The target was a DUF2007 domain-containing protein from Gammaproteobacteria. Its site was a group of helices and neighbouring loops, bearing a mix of charged and hydrophobic side chains, and the binder was an antibody Fv.

Target sequence: MLELYQAADRVEAQMLKDHLQQKGIETVIVGDHLSGAVGELPANIFPTLWVLEDRDLALAKRLTEAFFDRPPVSGEAWQCRVCGESIDAGFDICWNCGSPNPKENE

Starting design: VH: QVQLQQWGAGLLKPSETLSLTCAVYGGSFRYFYWSWIRQPPGKGLEWIGEILHSGTTYYNPSLKSRVTMSVDTSKNQFSLKVSSVTAADTAVYFCARALVFKGGPEVWGKGTTVTVSS VL: QSVLTQPPSASGTPGQRVSISCSGSSSNIGRYQVWWYQQLPGTAPKLLIFDNNQRPSGVPDRFSGSKSGTSASLAISGLRSEDEADYYCAAYDDSLEGDVFGTGTKVTVL

Modelled complex:
Amino acid sequence: MLELYQAADRVEAQMLKDHLQQKGIETVIVGDHLSGAVGELPANIFPTLWVLEDRDLALAKRLTEAFFDRPPVSGEAWQCRVCGESIDAGFDICWNCGSPNPKENE
Amino acid sequence: QVQLQQWGAGLLKPSETLSLTCAVYGGSFRYFYWSWIRQPPGKGLEWIGEILHSGTTYYNPSLKSRVTMSVDTSKNQFSLKVSSVTAADTAVYFCARALVFKGGPEVWGKGTTVTVSS
Amino acid sequence: QSVLTQPPSASGTPGQRVSISCSGSSSNIGRYQVWWYQQLPGTAPKLLIFDNNQRPSGVPDRFSGSKSGTSASLAISGLRSEDEADYYCAAYDDSLEGDVFGTGTKVTVL
Repeated sequence: MLELYQAADRVEAQMLKDHLQQKGIETVIVGDHLSGAVGELPANIFPTLWVLEDRDLALAKRLTEAFFDRPPVSGEAWQCRVCGESIDAGFDICWNCGSPNPKENE
Repeated sequence: QVQLQQWGAGLLKPSETLSLTCAVYGGSFRYFYWSWIRQPPGKGLEWIGEILHSGTTYYNPSLKSRVTMSVDTSKNQFSLKVSSVTAADTAVYFCARALVFKGGPEVWGKGTTVTVSS
Repeated sequence: QSVLTQPPSASGTPGQRVSISCSGSSSNIGRYQVWWYQQLPGTAPKLLIFDNNQRPSGVPDRFSGSKSGTSASLAISGLRSEDEADYYCAAYDDSLEGDVFGTGTKVTVL
């Protein structure tokens, strides 16, 4: 088990974990423990993703870098009819398999 | 539909630096790998490397010591430099868009012929 | 560097079926999807098959792909003179941490 990515918060960690799981990469989130401080909110510990299989580390790093390269987009995602991947609005092809957006043919 | 236009110097002397640029039109520059592949005369295809919009690079280990890639995000362009060229670097060089996940290049530029004189 | 091994040539007469093998390893074809490219003389490669056996729009259904274990195959049925080209397989390779191409197969139509 090897360290992959230190997330800003649990939501980011979970989103990346779910993304990697869809690509067949198993991860765990570690460091969600919070220690109490007298009179203060607990200090946040940054959740950290770890790859379960050491051999997945290189591919997981590549997918993580690409995951955070995604544009902020608004609008309705479309579903790839070949592989079932959900694709953000504004893309003309499925980023998982290369199939064209069905609506781009019109 | 995405289109790739590529350019650069086609004739070099040994020890010079090869420099090629590829411009991306009609699609997202983000969330794709932007690749360079070369083909020596009469030979097969060799993956050189790829770059993300963010500037993150991955290089073929056999070339890594001589290769640098970069992006110009304001122009949606990515570039290749190969230092210390020799006759072995004579090839047609292609830029391409590659899928992030376990895929090869899917849209290719038309190629730029680079000849290194002896 | 890992390489995907293909026969250097294949041939057939018009209307015949030609198959091209692509032999890899557990670090590439055994784990990752296979792509096939057609390269007509003097042109850039063109995507012919993706995800082992899927055809992009505009590729005739006489082109088909398959994968088993660490090997893949491209088949051309109903061979035509316009199919005379070089064909390359490709896959991601763990050790290269990038794409590896096959050695290439020149298809000749007799």

All structures and binding outcomes here came from a structure prediction model, and none was tested in an assay. Numbering is sequential along each chain and follows no antibody scheme. Binder residues are marked heavy or light, and all others belong to the target. Each step was compared with the parent sequence, meaning the best design up to that point.

Step 1 made the substitutions heavy Y33->R/F101->G. Heavy Y33 had rested against R62 and hydrogen bonded to its backbone, while heavy F101 had touched the helical residues K23 and L63. The variant came out behind in the prediction. It could not be placed reliably on the target, so its contacts were unknown. Losing two aromatic rings may have cost packing against the helices, but their shares could not be separated.

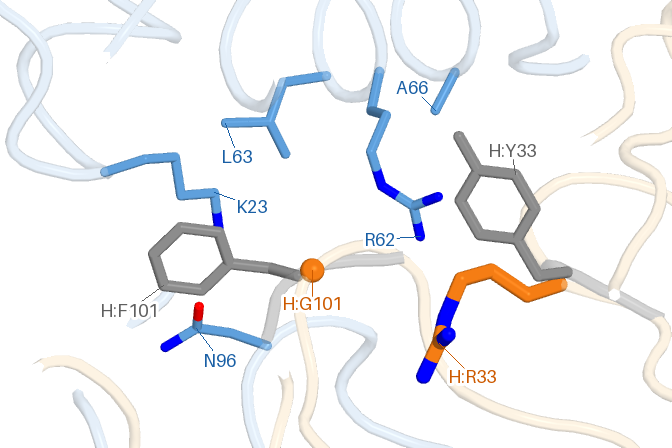
Heavy Y33->R/F101->G near target K23, R62 and L63, with old side chains in gray, new ones in orange and target residues in blue. The close-ups each come from a single predicted structure, whose polar contacts are dashed; a bond that most other predictions lack is treated as absent in the text.

Step 2 took heavy Y33->R alone, again replacing the tyrosine that held the backbone of R62. This was predicted to destabilize the complex, and no dependable structure emerged. An arginine beside R62 may have been hard to accommodate in the starting arrangement. The loss in step 1 therefore said little about heavy F101.

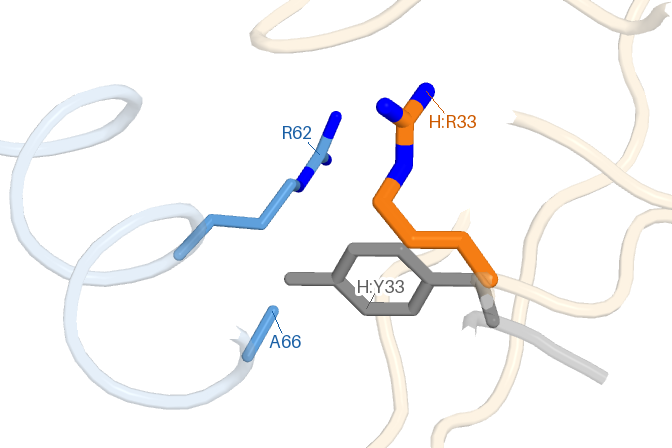
Heavy Y33->R beside target R62 and A66.

In step 3, heavy R30->G removed a CDR-H1 side chain that had lain against the loop residues D69 and P71. The prediction put it behind the parent sequence and left its position uncertain. The starting arrangement possibly relied on that loop contact, or on a stiffer backbone than glycine provides.

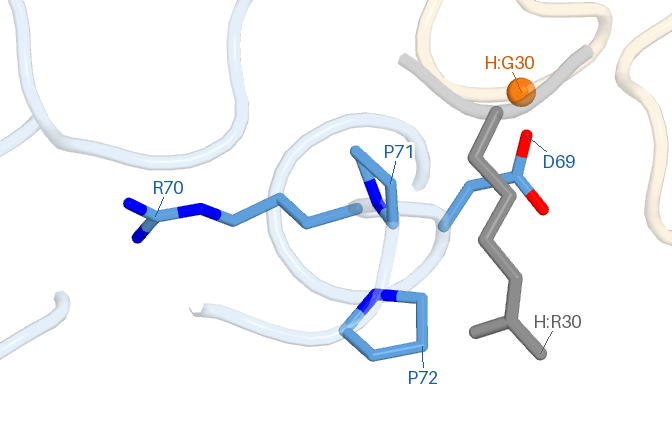
Heavy R30->G with target D69, R70 and P71.

Step 4 was heavy Y31->K. The tyrosine had touched A66, R70, F91 and W95, and its backbone had hydrogen bonded to D69. The substitution was predicted to destabilize the complex. There was no trustworthy model of the new contacts, but a flexible, charged lysine was probably a poor replacement for a ring lying among aromatic residues and near the positive R70.

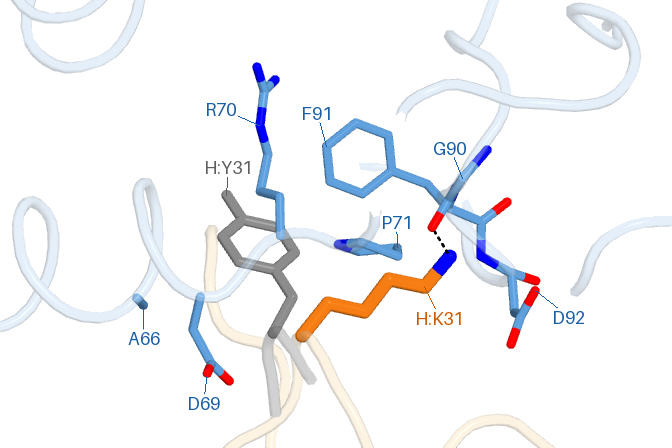
Heavy Y31->K among target A66, D69, R70 and F91.

Step 5 introduced light D94->S in CDR-L3, where the aspartate had made no lasting contact with the target. It came out ahead in the prediction and became the parent sequence. The serine settled against R55 and the binder shifted on the target. Heavy Y31 traded A66 and W95 for P71, heavy R30 left P71, heavy Y33 reached A66 and heavy F101 reached R70. Simple charge pairing would have favored aspartate near R55, so the benefit may have come from the repositioning of the whole interface.

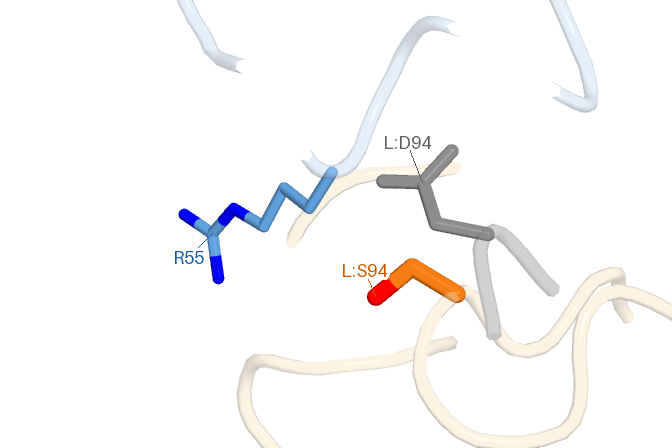
Light D94->S next to target R55.

Step 6 combined heavy S28->M/light Y32->N. The serine had touched I93, and the tyrosine had covered L59 while hydrogen bonding to D56. The pair was predicted to destabilize the complex severely, with no reliable placement. Asparagine may have been too short and polar to serve both D56 and L59, although the bulkier methionine could also have been responsible.

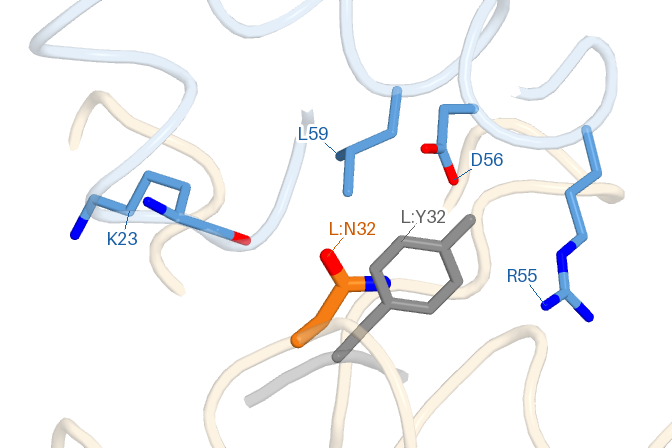
Light Y32->N with target R55, D56 and L59.

In step 7, light Y92->N replaced a CDR-L3 tyrosine that had leaned on L59 and hydrogen bonded to its backbone. This variant fell behind in the prediction. The asparagine still touched L59 but lacked the hydrogen bond. New contacts from heavy Y31 to D69 and from light S57 to the backbone of C83 did not compensate, which suggested that the tyrosine's reach and broad ring mattered.

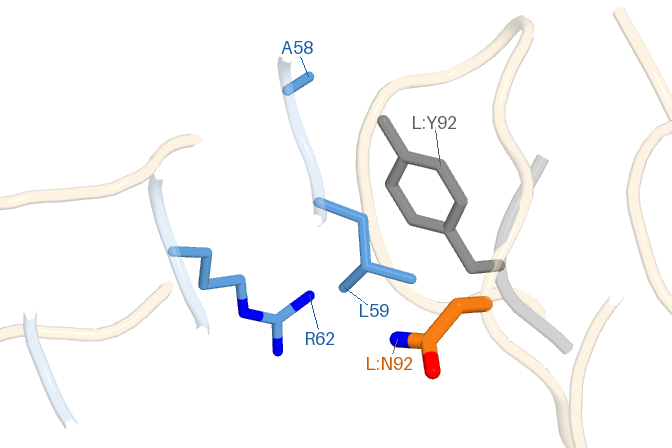
Light Y92->N facing target A58, L59 and R62.

Step 8 made heavy R30->K/V100->G. The arginine had formed a salt bridge with D69 and a hydrogen bond to its backbone, and the CDR-H3 valine had sat against A66. The result came out far behind in the prediction, and its geometry was too uncertain to read. Lysine kept the positive charge, whereas glycine gave up hydrophobic contact and may have loosened the loop, but neither was tested alone.

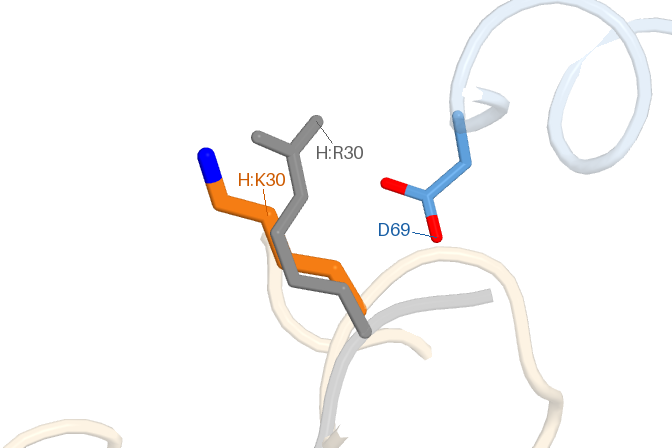
Heavy R30->K beside target D69.

Step 9 paired heavy K102->Y/light Y92->D. The lysine had only grazed W95 and N96, while the tyrosine had held L59 through packing and a bond to its backbone. A large destabilization of the complex was predicted, without a credible binding arrangement. Putting a carboxylate beside the hydrophobic L59 was one plausible cost, and crowding by the new heavy-chain ring was another.

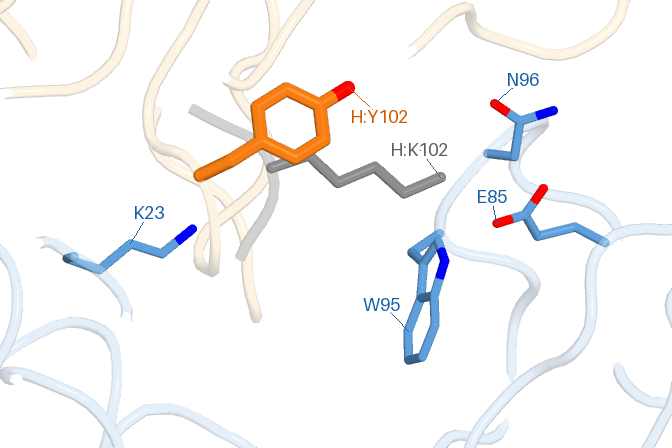
Heavy K102->Y near target K23, W95 and N96.

Step 10 brought together heavy R30->G/Y33->R. Heavy R30 had been bonded to the side chain and backbone of D69, and heavy Y33 had touched A66 and bonded to the backbone of R62. Although each substitution had lost ground in the starting design, the pair was now predicted to stabilize the complex, and both were carried forward. The glycine only brushed D69 and P71, and the arginine lay on A66, close to the like-charged R62. Heavy Y31 gained a backbone-to-backbone hydrogen bond with D69 and heavy L52 closed on A66 and D69, while heavy T56 lost E65 and heavy F101 lost R70. In the shifted arrangement that followed light D94->S, glycine may have let the CDR-H1 backbone fit D69 more closely.

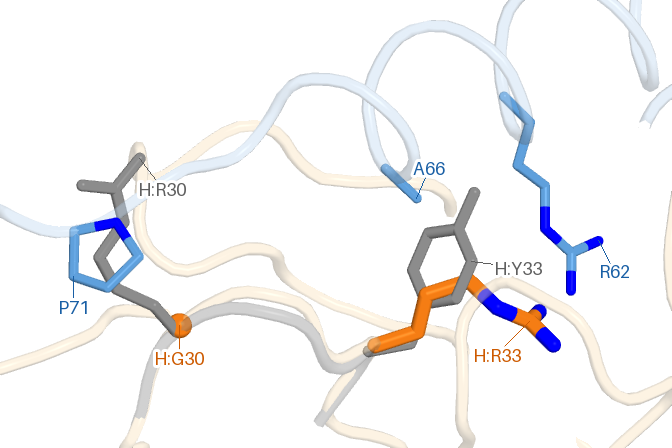
Heavy R30->G/Y33->R with target R62, A66 and P71.

Step 11, heavy E50->G/Y58->W, altered two CDR-H2 residues that had pressed against R62, the glutamate also forming a salt bridge with it. The variant landed far behind in the prediction and had no well-defined position. Removing a counter-charge was probably costly, especially with heavy R33 also near R62, though the larger tryptophan might have fitted poorly too.

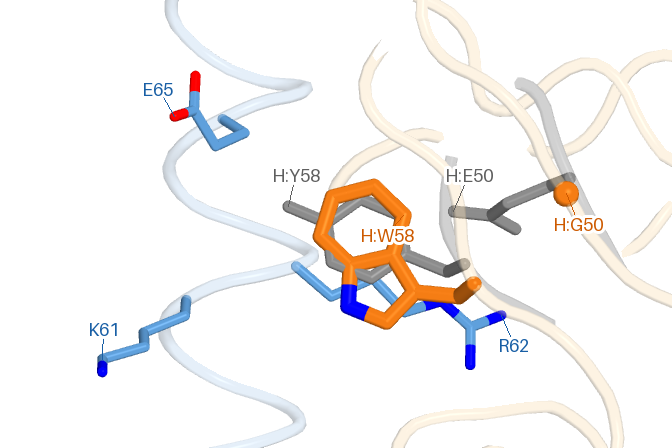
Heavy E50->G/Y58->W around target K61, R62 and E65.

In step 12, heavy R33->Y restored the tyrosine in place of the arginine lying on A66 near R62. It came out about level in the prediction, so the parent sequence kept arginine. The tyrosine touched both residues and bonded to the backbone of R62. Heavy T56 recovered E65, but heavy W47, heavy L52 and heavy V100 lost contact with R62, D69 and F67, respectively. Since either side chain served about equally, the gain in step 10 most likely came from heavy R30->G.

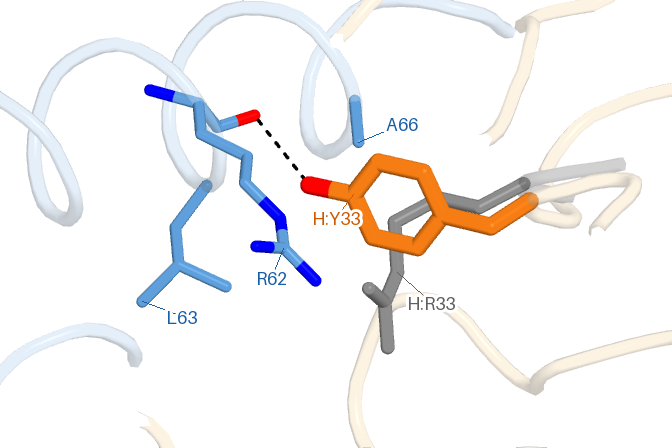
Heavy R33->Y against target R62, L63 and A66.

Step 13 was heavy S28->T/light Y92->D. The serine's backbone had hydrogen bonded to target D92, and the tyrosine had rested on L59. These substitutions were predicted to destabilize the complex. The threonine touched G90 instead, and the new aspartate stayed by L59 while forming salt bridges with K23 and R62. Meanwhile, K23 lost its bonds to heavy F101 and light D51 and lay near the positive heavy R33. The new charge pairs apparently did not repay what was disturbed, though either substitution could have contributed.

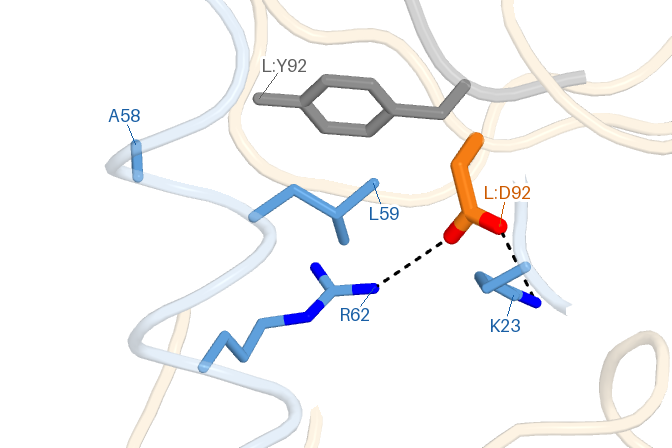
Light Y92->D among target K23, L59 and R62.

Step 14 made heavy R33->F/light D51->A, replacing the arginine beside R62 and A66 and a CDR-L2 aspartate that had formed a salt bridge with K23. Predicted stability was essentially unchanged, and neither substitution was kept. The phenylalanine lay against R62 and A66, and the alanine had no persistent contact. Either the salt bridge was worth little, as is common at exposed sites, or relief of the repulsion near R62 offset its loss.

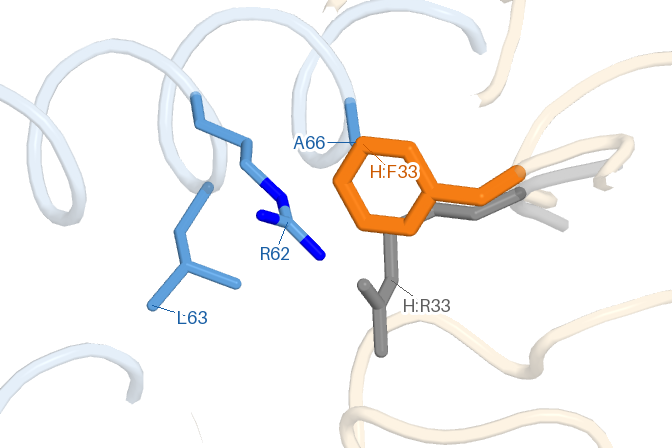
Heavy R33->F with target R62, L63 and A66.

Step 15 introduced heavy H53->R/F101->P. The histidine had touched D69 and bonded to it through its own backbone. The phenylalanine had nestled among H19, F67 and W95, with its backbone bonded to K23. The pair was predicted to destabilize the complex greatly, and the new contacts could not be established. Proline may have left that aromatic patch uncovered and bent CDR-H3, but an effect of the arginine could not be excluded.

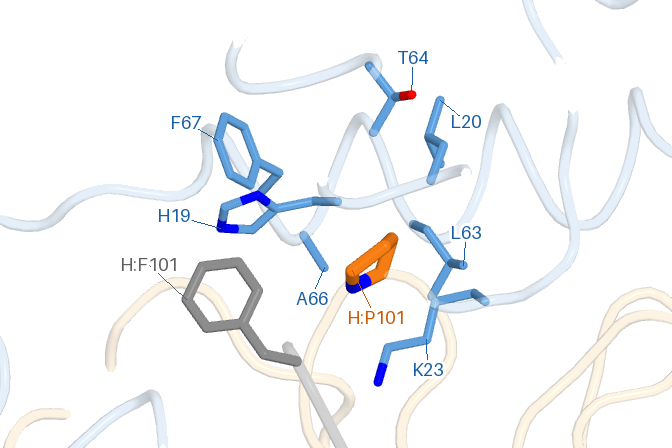
Heavy F101->P near target H19, K23 and F67.

In step 16, heavy L99->I/E106->R changed a leucine that had touched G98 and a glutamate with no regular partner on the target. The prediction was roughly a tie, and the parent sequence stood. The isoleucine met I93 and W95, the arginine only skimmed C97 and G98, and heavy L52 lost D69. One modest hydrophobic contact had probably been exchanged for another of similar worth.

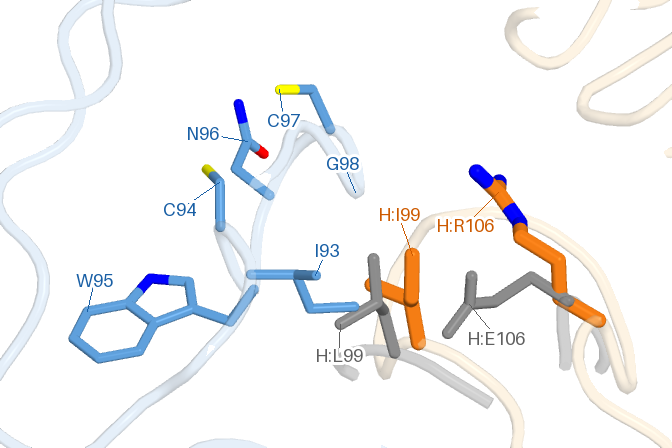
Heavy L99->I/E106->R along target I93, W95, C97 and G98.

Step 17 combined heavy F32->A/light G98->A. The phenylalanine had lain against I93, and the glycine had made only glancing contact with R62. This variant came out ahead in the prediction and became the parent sequence. Heavy A32 scarcely reached D69 and light A98 had no consistent contact, so direct interactions did not explain the gain. Elsewhere, heavy Y58 gained a hydrogen bond to the backbone of K61, and light Y32 added packing against D56. One or both alanines may have helped neighbouring loops settle.

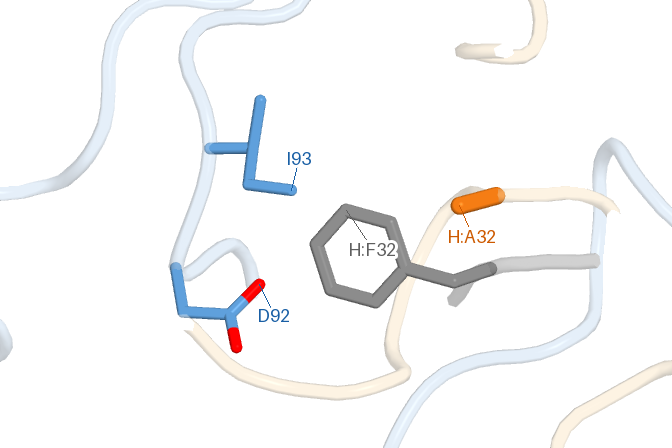
Heavy F32->A beside target D92 and I93.

Step 18 was light Y32->F/Y92->G. Both tyrosines had touched L59, and light Y32 had also lain against D56 and hydrogen bonded to it. The prediction placed the variant far behind. The phenylalanine touched I25, D56 and L59 but had no hydroxyl for the bond, and the glycine made no stable contact. Heavy Y58 also lost its bond to K61, and light R31 its packing against D56. The light chain's hold on this helix had probably weakened, though the loss could not be divided between the substitutions.

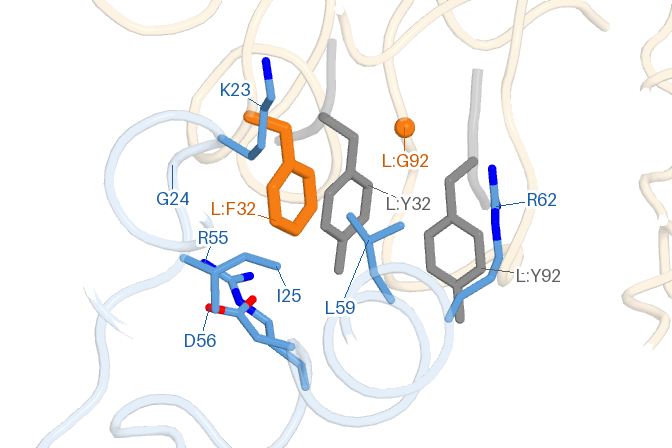
Light Y32->F/Y92->G with target I25, D56 and L59.

The best design overall was that of step 17, which came out far ahead of the start in the prediction and had a confidently modelled interface. It carried heavy R30->G/F32->A/Y33->R and light D94->S/G98->A.

Final design: VH: QVQLQQWGAGLLKPSETLSLTCAVYGGSFGYARWSWIRQPPGKGLEWIGEILHSGTTYYNPSLKSRVTMSVDTSKNQFSLKVSSVTAADTAVYFCARALVFKGGPEVWGKGTTVTVSS VL: QSVLTQPPSASGTPGQRVSISCSGSSSNIGRYQVWWYQQLPGTAPKLLIFDNNQRPSGVPDRFSGSKSGTSASLAISGLRSEDEADYYCAAYDSSLEADVFGTGTKVTVL

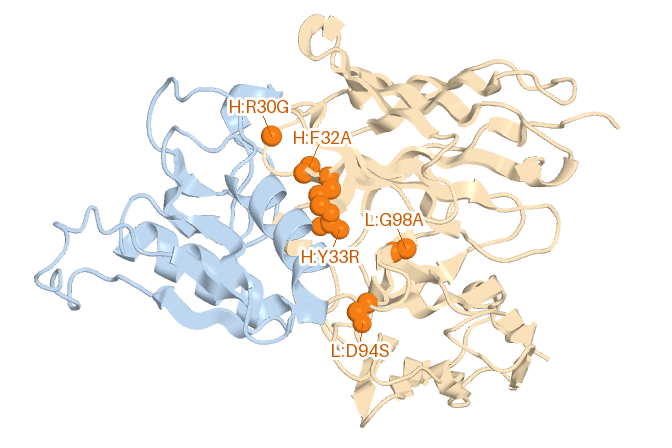
The whole final complex, with the target in pale blue, the binder in pale orange and side chains that differ from the start as orange spheres.

Against this target, the predictions favored aromatic side chains over the hydrophobic patches, with complementary charges around them. The most direct evidence was for tyrosine at light 92, against L59, and at heavy 31, by F91 and D69, since a single substitution at either came out behind. The best design also held R62 with the acidic heavy E50 and light D99 and the rings of heavy W47 and heavy Y58. It covered H19, A66, F67 and W95 with the hydrophobic heavy V100 and heavy F101, and met D56 with light R31 and light Y32. Support for those positions came only from modelled contacts or paired substitutions.

Small residues were favored around this core: serine at light 94, glycine at heavy 30 once that serine was present, and alanines at heavy 32 and light 98 as a pair. With the serine and glycine in place, heavy 33 accepted arginine or an aromatic ring. The predictions argued against replacing the contact tyrosines with small or charged residues, even where new salt bridges formed. They also disfavored combinations that removed heavy E50 or put glycine or proline into the hydrophobic tip of CDR-H3.